User: What is the target?

Reply: It is a DUF5680 domain-containing protein, or possibly one domain of it, from an Anaerolineae bacterium. The site spans a helix, an adjoining loop and nearby strands.

User: Here is the target sequence: MDLRELERFIILAREHTCLGRSRRLPPERPGAVEIVYREGSLSYRDSYFGQNRLIGQEVVRRAGTVVWGMNYLILIHDLPLAGEELAAFLQRAQLARYRERRLLGPHLFQERNLRYEDRNQGDLAFFQGETQVFYQQEELFRMHYCGGLVR

The starting antibody Fv is: VH: EVQLVQSGAEVKKPGDSLKISCKGSGYTFTDHRIGWVRQKPGKGLEWMGIIAPKKGYIRYSPSSLGQVSISVDKSISTAYLQWSSLKASDTAMYYCARIDQYFVGGKFSSHFDYWGQGTLVTVSS VL: QSVLTQPPSVSAAPGQKVTISCSGSNSNIGDGFVSWYQQLPETAPKLLIYENDQRASGIPDRFSGSKSGTSATLGITGLQTGDEADYYCGTYDLSLSAGVFGTGTKVTVL

Folding the sequences together gives this model.
């Protein structure tokens, strides 16, 4: 599988998840939330614990073999707005990046008082990055992530 | 055990002020938002507003904005709903309810997981 | 305005199934999670379902929830006389920037 095919699949899986169209499964680990998307021999699984402090992992498999993964840690602060409004904003910010057919590279998205900033280093094979969301100048959401190919 | 205990029933006249209370126990009060829900006689549930106790974020429904005030006293784990001048149309049962809210699947779920017993407010001339 | 519409009433014999619809819009059900509440006569509401289809603690599996598009459904199988109550859907409406409840459905056991 080349990196272009992998990137296309991850974008598709994340778009489905953002739009609420991916399957939730009973978790293999007690207390986890697990979301799956499948296309042919490719599968995507997002598995995480927590609610306002989350630790999780995305994994891509090809014919049952893990080929790619990303670990993440999310902190959601006490919000000065409804959580649903933050989630809707995050969805729009993420979908704007995916409309450009890319997972990585810097991304800035702003609407009214909300600003989404993502920055990362490396490529799909080996990367790390950080996403932040601000309400005016106050941080609401922070994600640290790292990931890459798995043999 | 999570409990929300509301103040007792009130009988008032139009123009009176009123402040009713909702005391939370059995959990960390500042970890959850509190919502107020109105139910007029023979009618359904009506979302009035919420407060996040930690930093004081408040959101009112369009119909409640400017009509009532929501507040908290964190030191005694208590939320309040307050009118400066009651109207006969304010006659209703008022519930407080705890909000369970969290990020899941790229969205936020929020729902009322524990409810107070209700405070009946009767406003009549 | 964005209102969640429910049938005013449904009824069935003991042991039968009832379903309760909740019709909304893209600004509420279409983009969010639905919860369901039971209000027994003269009591406070109680959470039945959250996240569209997750049962609250202590709720038997004869209560179920689902969502499709801008509509949600509460199902009650094995109907019992203790299920006579008013049932409300609830969600957040992004255009109102507020929570909303459905109009309510009275379940009657025949």
């Amino acid at each position: 599988m080349d990196l272009r095919e992998l990137e296309r699949f991850i974008i598709l899986a994340r778009e489905h998840t953002c739009l609420g169209r991916s399957r939730r499964l009973p978790p293999e680990r007690p207390g986890a939330v697990e979301i799956v998307y499948r296309e042919g021999s490719l599968s995507y699984r997002d598995s995480y614990f927590g609610q306002n402090r989350l630790i999780g992992q995305e994994v891509v498999r090809r014919a049952g073999t893990v080929v790619w993964g990303m670990n993440y840690l999310i902190l959601i602060h006490d919000l000065p707005l409804a959580g649903e409004e933050l989630a809707a904003f995050l969805q729009r910010a993420q979908l704007a990046r995916y409309r450009e057919r890319r997972l990585l590279g810097p991304h800035l998205f702003q609407e009214r008082n909300l600003r989404y900033e993502d920055r990362n280093q490396g490529d799909l094979a080996f990367f790390q990055g950080e996403t932040q969301v601000f309400y005016q100048q106050e941080e609401l959401f922070r994600m640290h992530y790292c990931g890459g190919l798995v043999r | 055990e999570v409990q929300l205990v509301q103040s007792g029933a009130e009988v008032k006249k139009p123009g009176d002020s009123l402040k009713i209370s909702c005391k939370g126990s059995g959990y960390t009060f500042t970890d959850h938002r509190i919502g107020w829900v109105r139910q007029k006689p023979g009618k359904g549930l009506e979302w009035m507003g919420i407060i996040a106790p930690k930093k004081g974020y408040i959101r009112y429904s369009p119909s409640s904005l400017g009509q009532v005030s929501i507040s908290v006293d964190k030191s005694i784990s208590t939320a309040y709903l307050q009118w400066s001048s009651l109207k006969a149309s304010d006659t209703a049962m008022y519930y407080c309810a705890r909000i369970d809210q969290y990020f899941v699947g790229g969205k936020f779920s929020s729902h009322f997981d524990y409810w107070g017993q209700g405070t009946l407010v009767t406003v009549s001339s | 305005q964005s209102v969640l519409t429910q049938p005013p009433s449904v009824s069935a014999a003991p042991g039968q199934k009832v379903t309760i619809s909740c019709s909304g819009s893209n600004s509420n059900i279409g983009d969010g999670f639905v919860s369901w509440y039971q209000q027994l006569p003269e009591t406070a509401p109680k959470l039945l379902i959250y996240e569209n289809d997750q049962r609250a603690s202590g709720i038997p599996d004869r209560f179920s929830g689902s969502k499709s598009g801008t509509s949600a459904t509460l199902g009650i199988t094995g109907l019992q006389t203790g299920d006579e109550a008013d049932y409300y859907c609830g969600t957040y409406d992004l255009s109102l920037s507020a929570g909303v409840f459905g109009t309510g459905t009275k379940v009657t056991v025949l």

Reply: All structures and binding verdicts here come from computation, not experiment. Numbering is sequential along each chain, and residues without a heavy-chain or light-chain label are the target's.

User: The first mutant has serine in place of heavy-chain Lys54 and glycine in place of light-chain Tyr92. What happens?

Reply: The lysine touches target Asp78; the tyrosine lies against Ala82, Glu84 and Glu85, hydrogen-bonding to the last. The modelled interface deteriorates sharply, and no reliable complex emerges. Losing the ring may matter, but either substitution could be responsible.

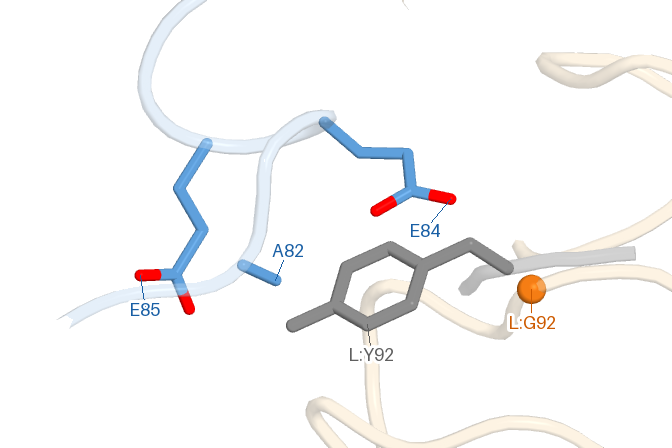
Glycine in place of light-chain Tyr92 near Ala82, Glu84 and Glu85, with old side chains gray, new orange and target blue. In every panel, a dashed line is a polar contact in that particular model; the text follows the consensus of the predictions, so the two can differ.

User: What about arginine in place of heavy-chain Phe103 and tyrosine in place of heavy-chain Phe108?

Reply: Both phenylalanines meet hydrophobic target residues, including Ile76. Predicted binding is essentially unchanged. The arginine makes backbone hydrogen bonds with Tyr48 and Gln51, while the tyrosine touches Gly83, Glu84 and Ala87, perhaps offsetting lost packing.

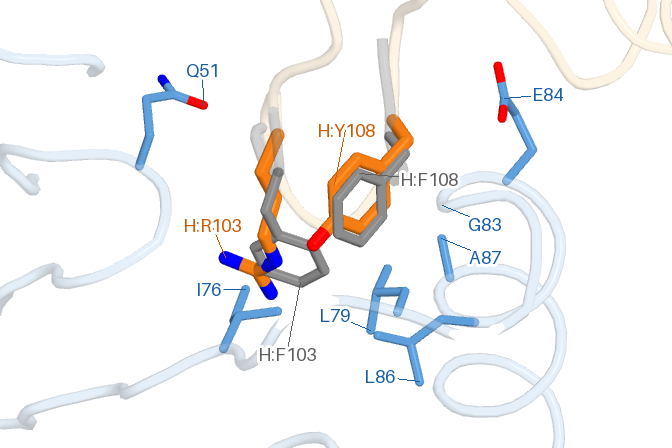
Arginine and tyrosine in place of heavy-chain Phe103 and Phe108, near Gln51 and Ile76.

User: Alanine in place of heavy-chain Tyr57, with valine in place of light-chain Tyr92?

Reply: Heavy-chain Tyr57 covers Pro80 and Leu81 and hydrogen-bonds to Ala82's backbone; light-chain Tyr92 rests on the helix. The calculation strongly disfavors this mutant, leaving its placement uncertain. Small side chains probably cannot cover the same surface.

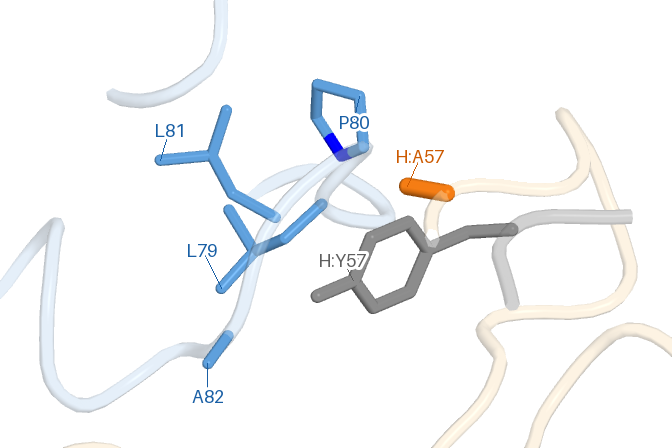
Alanine in place of heavy-chain Tyr57, beside target residues Leu79 to Ala82.

User: And leucine in place of heavy-chain Tyr57, with arginine in place of light-chain Tyr92?

Reply: The same loop and helix contacts are at stake. Predicted binding is greatly reduced, again without a dependable arrangement. Even with glutamates nearby, a positive charge apparently cannot compensate for losing both rings.

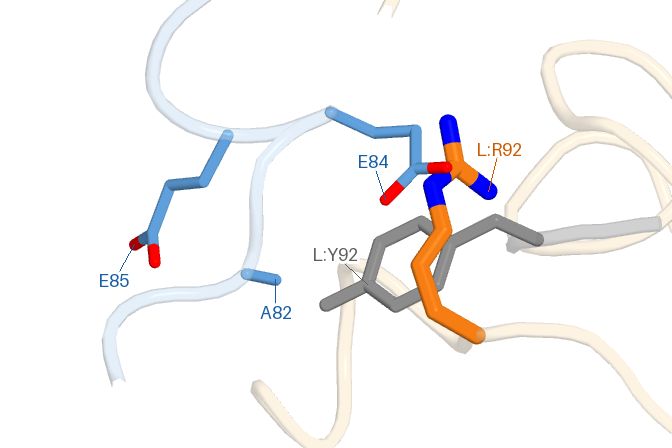
Arginine in place of light-chain Tyr92, near Ala82, Glu84 and Glu85.

User: How does tyrosine in place of heavy-chain Val104 fare?

Reply: The valine only grazes Arg24, Val33 and Tyr48. The modelled interface holds level. The tyrosine lies against Arg24, Val33 and Ile35, but heavy-chain Phe108 loses Ile76, Leu79 and Leu86, possibly cancelling the gain.

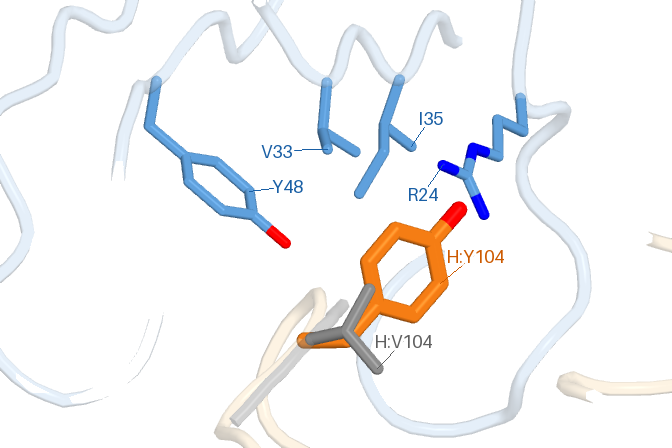
Tyrosine in place of heavy-chain Val104, near Arg24, Val33 and Ile35.

User: Asparagine in place of light-chain Gly32?

Reply: The glycine has no consistent target contact. This substitution is expected to enhance affinity and is kept in the best design so far. Asparagine reaches Glu84, which heavy-chain Phe108 releases; a neutral polar side chain plausibly suits that acidic neighbor.

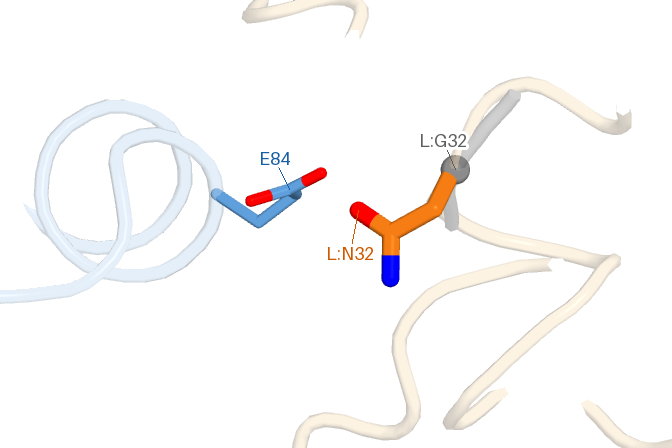
Asparagine in place of light-chain Gly32, beside Glu84.

User: Lysine in place of heavy-chain Tyr57, with asparagine in place of light-chain Asp53?

Reply: The tyrosine now rests on Pro80, and the aspartate makes no lasting contact. Predicted binding is reduced. Lysine still touches Pro80 and asparagine stays clear, but heavy-chain Arg33 loses its hydrogen bond to Leu81's backbone and heavy-chain Lys54 leaves Asp78. The ring may help position these neighbors.

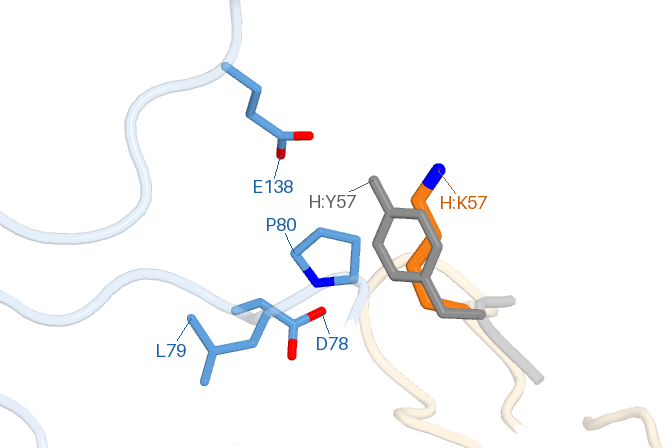
Lysine in place of heavy-chain Tyr57, near Asp78, Pro80 and Glu138.

User: Aspartate in place of light-chain Tyr92, and proline in place of light-chain Leu94?

Reply: Both original residues touch Glu84 and Glu85, with the leucine also reaching Ala88. The modelled interface deteriorates severely, with no trustworthy docking. Aspartate could repel the glutamates, and proline could distort the antibody loop.

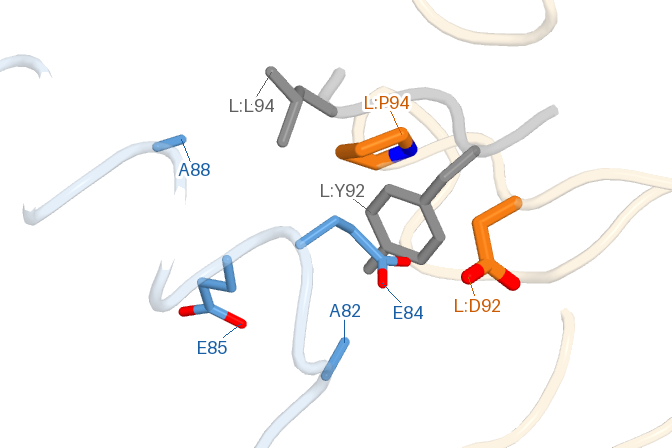
Aspartate and proline in place of light-chain Tyr92 and Leu94, near Glu84, Glu85 and Ala88.

User: Tyrosine in place of light-chain Asp53?

Reply: That aspartate sits clear of the target. Predicted binding is about the same. Tyrosine merely brushes Arg23, suggesting a peripheral position.

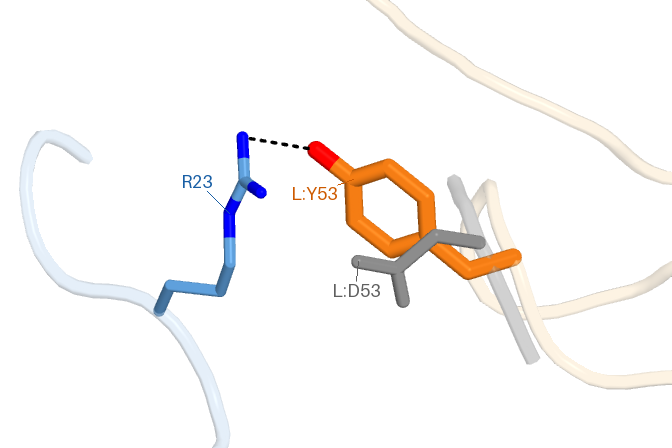
Tyrosine in place of light-chain Asp53, near Arg23.

User: Leucine in place of heavy-chain Val104, with tryptophan in place of light-chain Tyr92?

Reply: The valine skims the target around Val33, while the tyrosine covers Ala82, Glu84 and Glu85. The calculation has no clear preference. Leucine touches Val33, and tryptophan keeps all three neighbors without the hydrogen bond, suggesting that aromatic coverage matters more than the hydroxyl.

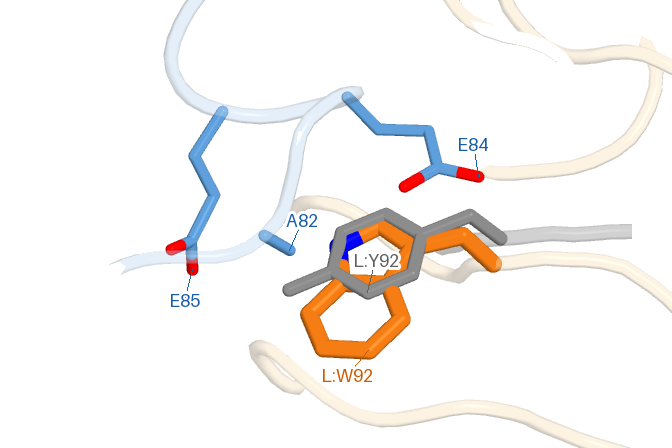
Tryptophan in place of light-chain Tyr92, near Ala82, Glu84 and Glu85.

User: Glutamine in place of light-chain Asn32, and histidine in place of light-chain Ser97?

Reply: The asparagine touches Glu84 and the serine hydrogen-bonds to Glu85. Predicted binding is practically unchanged. Both replacements preserve those roles; added contact from histidine and heavy-chain Phe108 may balance light-chain Leu94 leaving both glutamates.

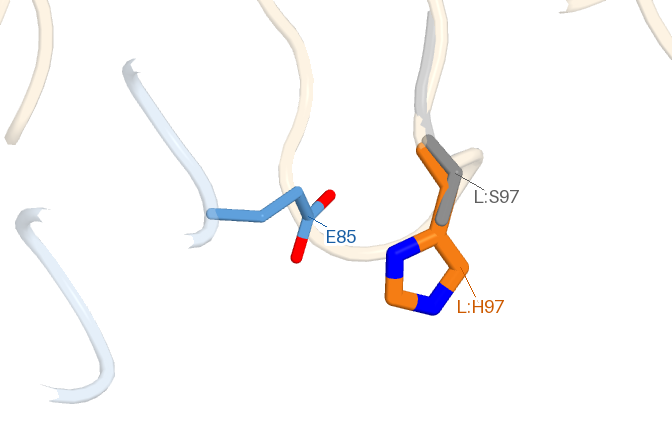
Histidine in place of light-chain Ser97, beside Glu85.

User: Asparagine in place of heavy-chain Tyr57, with tryptophan in place of light-chain Glu51?

Reply: The tyrosine lies on Pro80, and the glutamate forms a salt bridge with Arg24. This mutant is expected to reduce affinity greatly. Asparagine retains Pro80 and tryptophan meets Arg24 and Val33, but these contacts probably cannot replace the lost ring and charge pair.

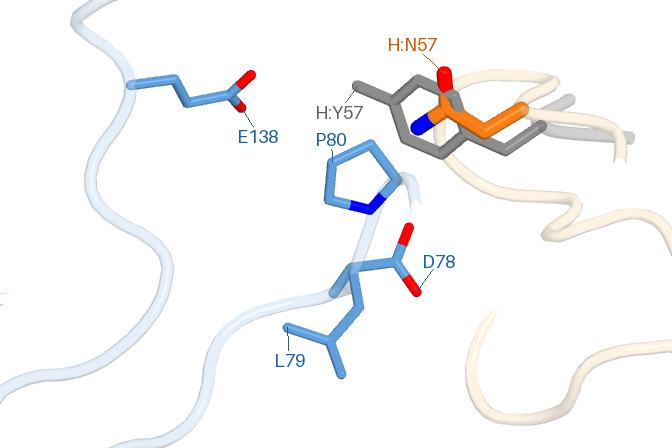
Asparagine in place of heavy-chain Tyr57, near Asp78, Pro80 and Glu138.

User: Leucine in place of heavy-chain Phe103, and tryptophan in place of heavy-chain Phe108?

Reply: The first phenylalanine touches Leu54 and Ile76 and shares a backbone hydrogen bond with Gln51; the second meets Ile76, Leu79, Gly83 and Leu86. The modelled interface improves, and both substitutions are carried forward. Leucine keeps only Ile76, while tryptophan spans Ile76, Leu79, Gly83 and Glu84. Heavy-chain Tyr57 gains contact with Asp78 and a hydrogen bond to Glu138. The smaller and larger side chains may fit better together, though neither can be credited alone.

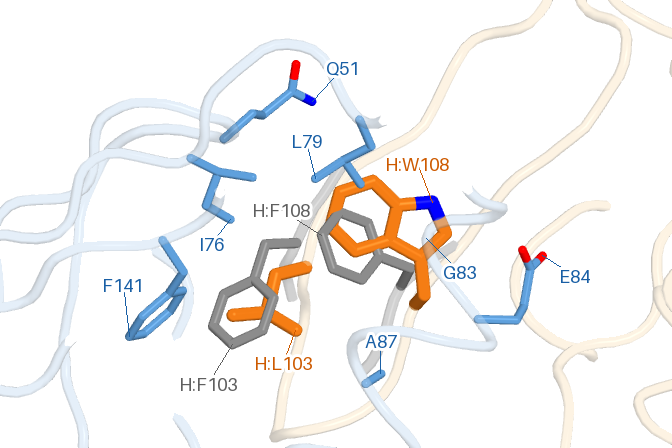
Leucine and tryptophan in place of heavy-chain Phe103 and Phe108, near Ile76, Leu79 and Glu84.

User: Asparagine in place of heavy-chain Arg33, with glutamate in place of heavy-chain Tyr102?

Reply: The arginine hydrogen-bonds to the backbone of Leu79 and Leu81; the tyrosine touches Gln51. The pair is disfavored by the calculation. Glutamate keeps Gln51 and adds a salt bridge to Arg24, but asparagine seems too short to hold the target loop.

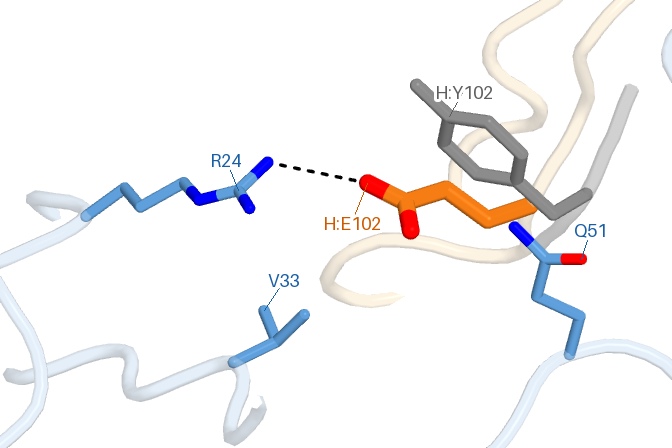
Glutamate in place of heavy-chain Tyr102, near Arg24, Val33 and Gln51.

User: Glutamate in place of heavy-chain Gln101, and leucine in place of heavy-chain Gly105?

Reply: The glutamine just skims Gln51, and the glycine lightly touches Thr17, Cys18, Ile35 and Tyr48. Predicted binding is improved, so both join the best design so far. Glutamate makes no persistent contact, while leucine nestles against Arg23, Arg24 and Ile35, although heavy-chain Arg33 loses its Leu79 bond. Filling that space is a plausible explanation, but glutamate may contribute too.

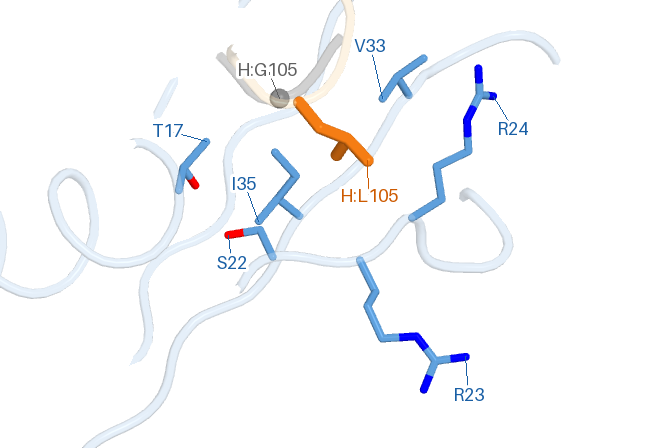
Leucine in place of heavy-chain Gly105, near Arg23, Arg24 and Ile35.

User: Proline in place of heavy-chain Arg59, with aspartate in place of heavy-chain Tyr102?

Reply: The arginine forms a salt bridge with Glu85, and the tyrosine rests against Gln51. The modelled interface deteriorates. Proline touches Pro80 and Leu81 and aspartate hydrogen-bonds to Gln51, which apparently does not repay the lost salt bridge and ring.

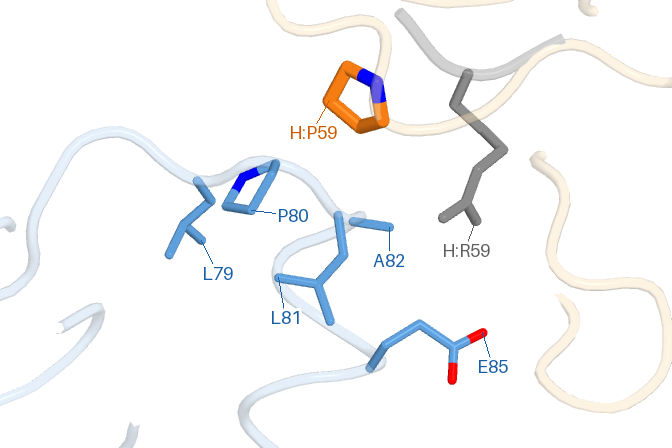
Proline in place of heavy-chain Arg59, near Pro80, Leu81 and Glu85.

User: Which design is best overall, and what does this target want?

Reply: The best carries light-chain Asn32 and heavy-chain Glu101, Leu103, Leu105 and Trp108. Its predicted binding is greatly improved over the start, with a confidently modelled interface.

Its sequence is: VH: EVQLVQSGAEVKKPGDSLKISCKGSGYTFTDHRIGWVRQKPGKGLEWMGIIAPKKGYIRYSPSSLGQVSISVDKSISTAYLQWSSLKASDTAMYYCARIDEYLVLGKWSSHFDYWGQGTLVTVSS VL: QSVLTQPPSVSAAPGQKVTISCSGSNSNIGDNFVSWYQQLPETAPKLLIYENDQRASGIPDRFSGSKSGTSATLGITGLQTGDEADYYCGTYDLSLSAGVFGTGTKVTVL

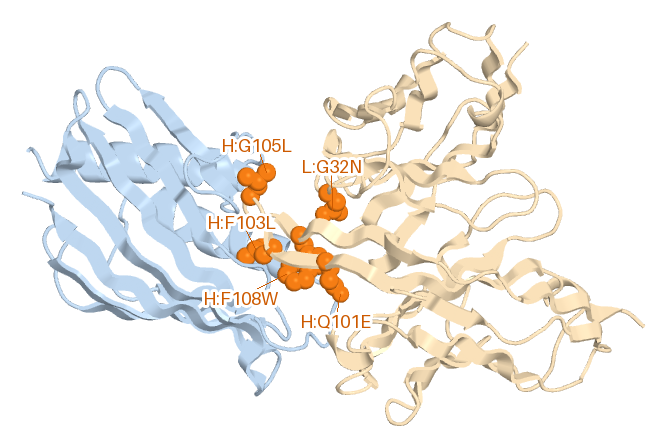
The final complex, with target pale blue, antibody pale orange and changed side chains as orange spheres.

Reply: The predictions favor aromatic rings at heavy-chain 57, over Pro80, and light-chain 92, against the helix. Around Glu84 and Glu85, they favor neutral polar side chains at light-chain 32 and 97, plus heavy-chain Arg59. Hydrophobic packing comes from heavy-chain Leu103 and Trp108 at Ile76, and heavy-chain Leu105 at Ile35. Heavy-chain Arg33 holds the target loop's backbone, while light-chain Glu51 pairs with Arg24.

They disfavor mutants that remove either ring, break those salt bridges, or put an acid at heavy-chain 102, though all this evidence comes from paired substitutions. Extra bulk at heavy-chain 104 or light-chain 53 brings no predicted gain.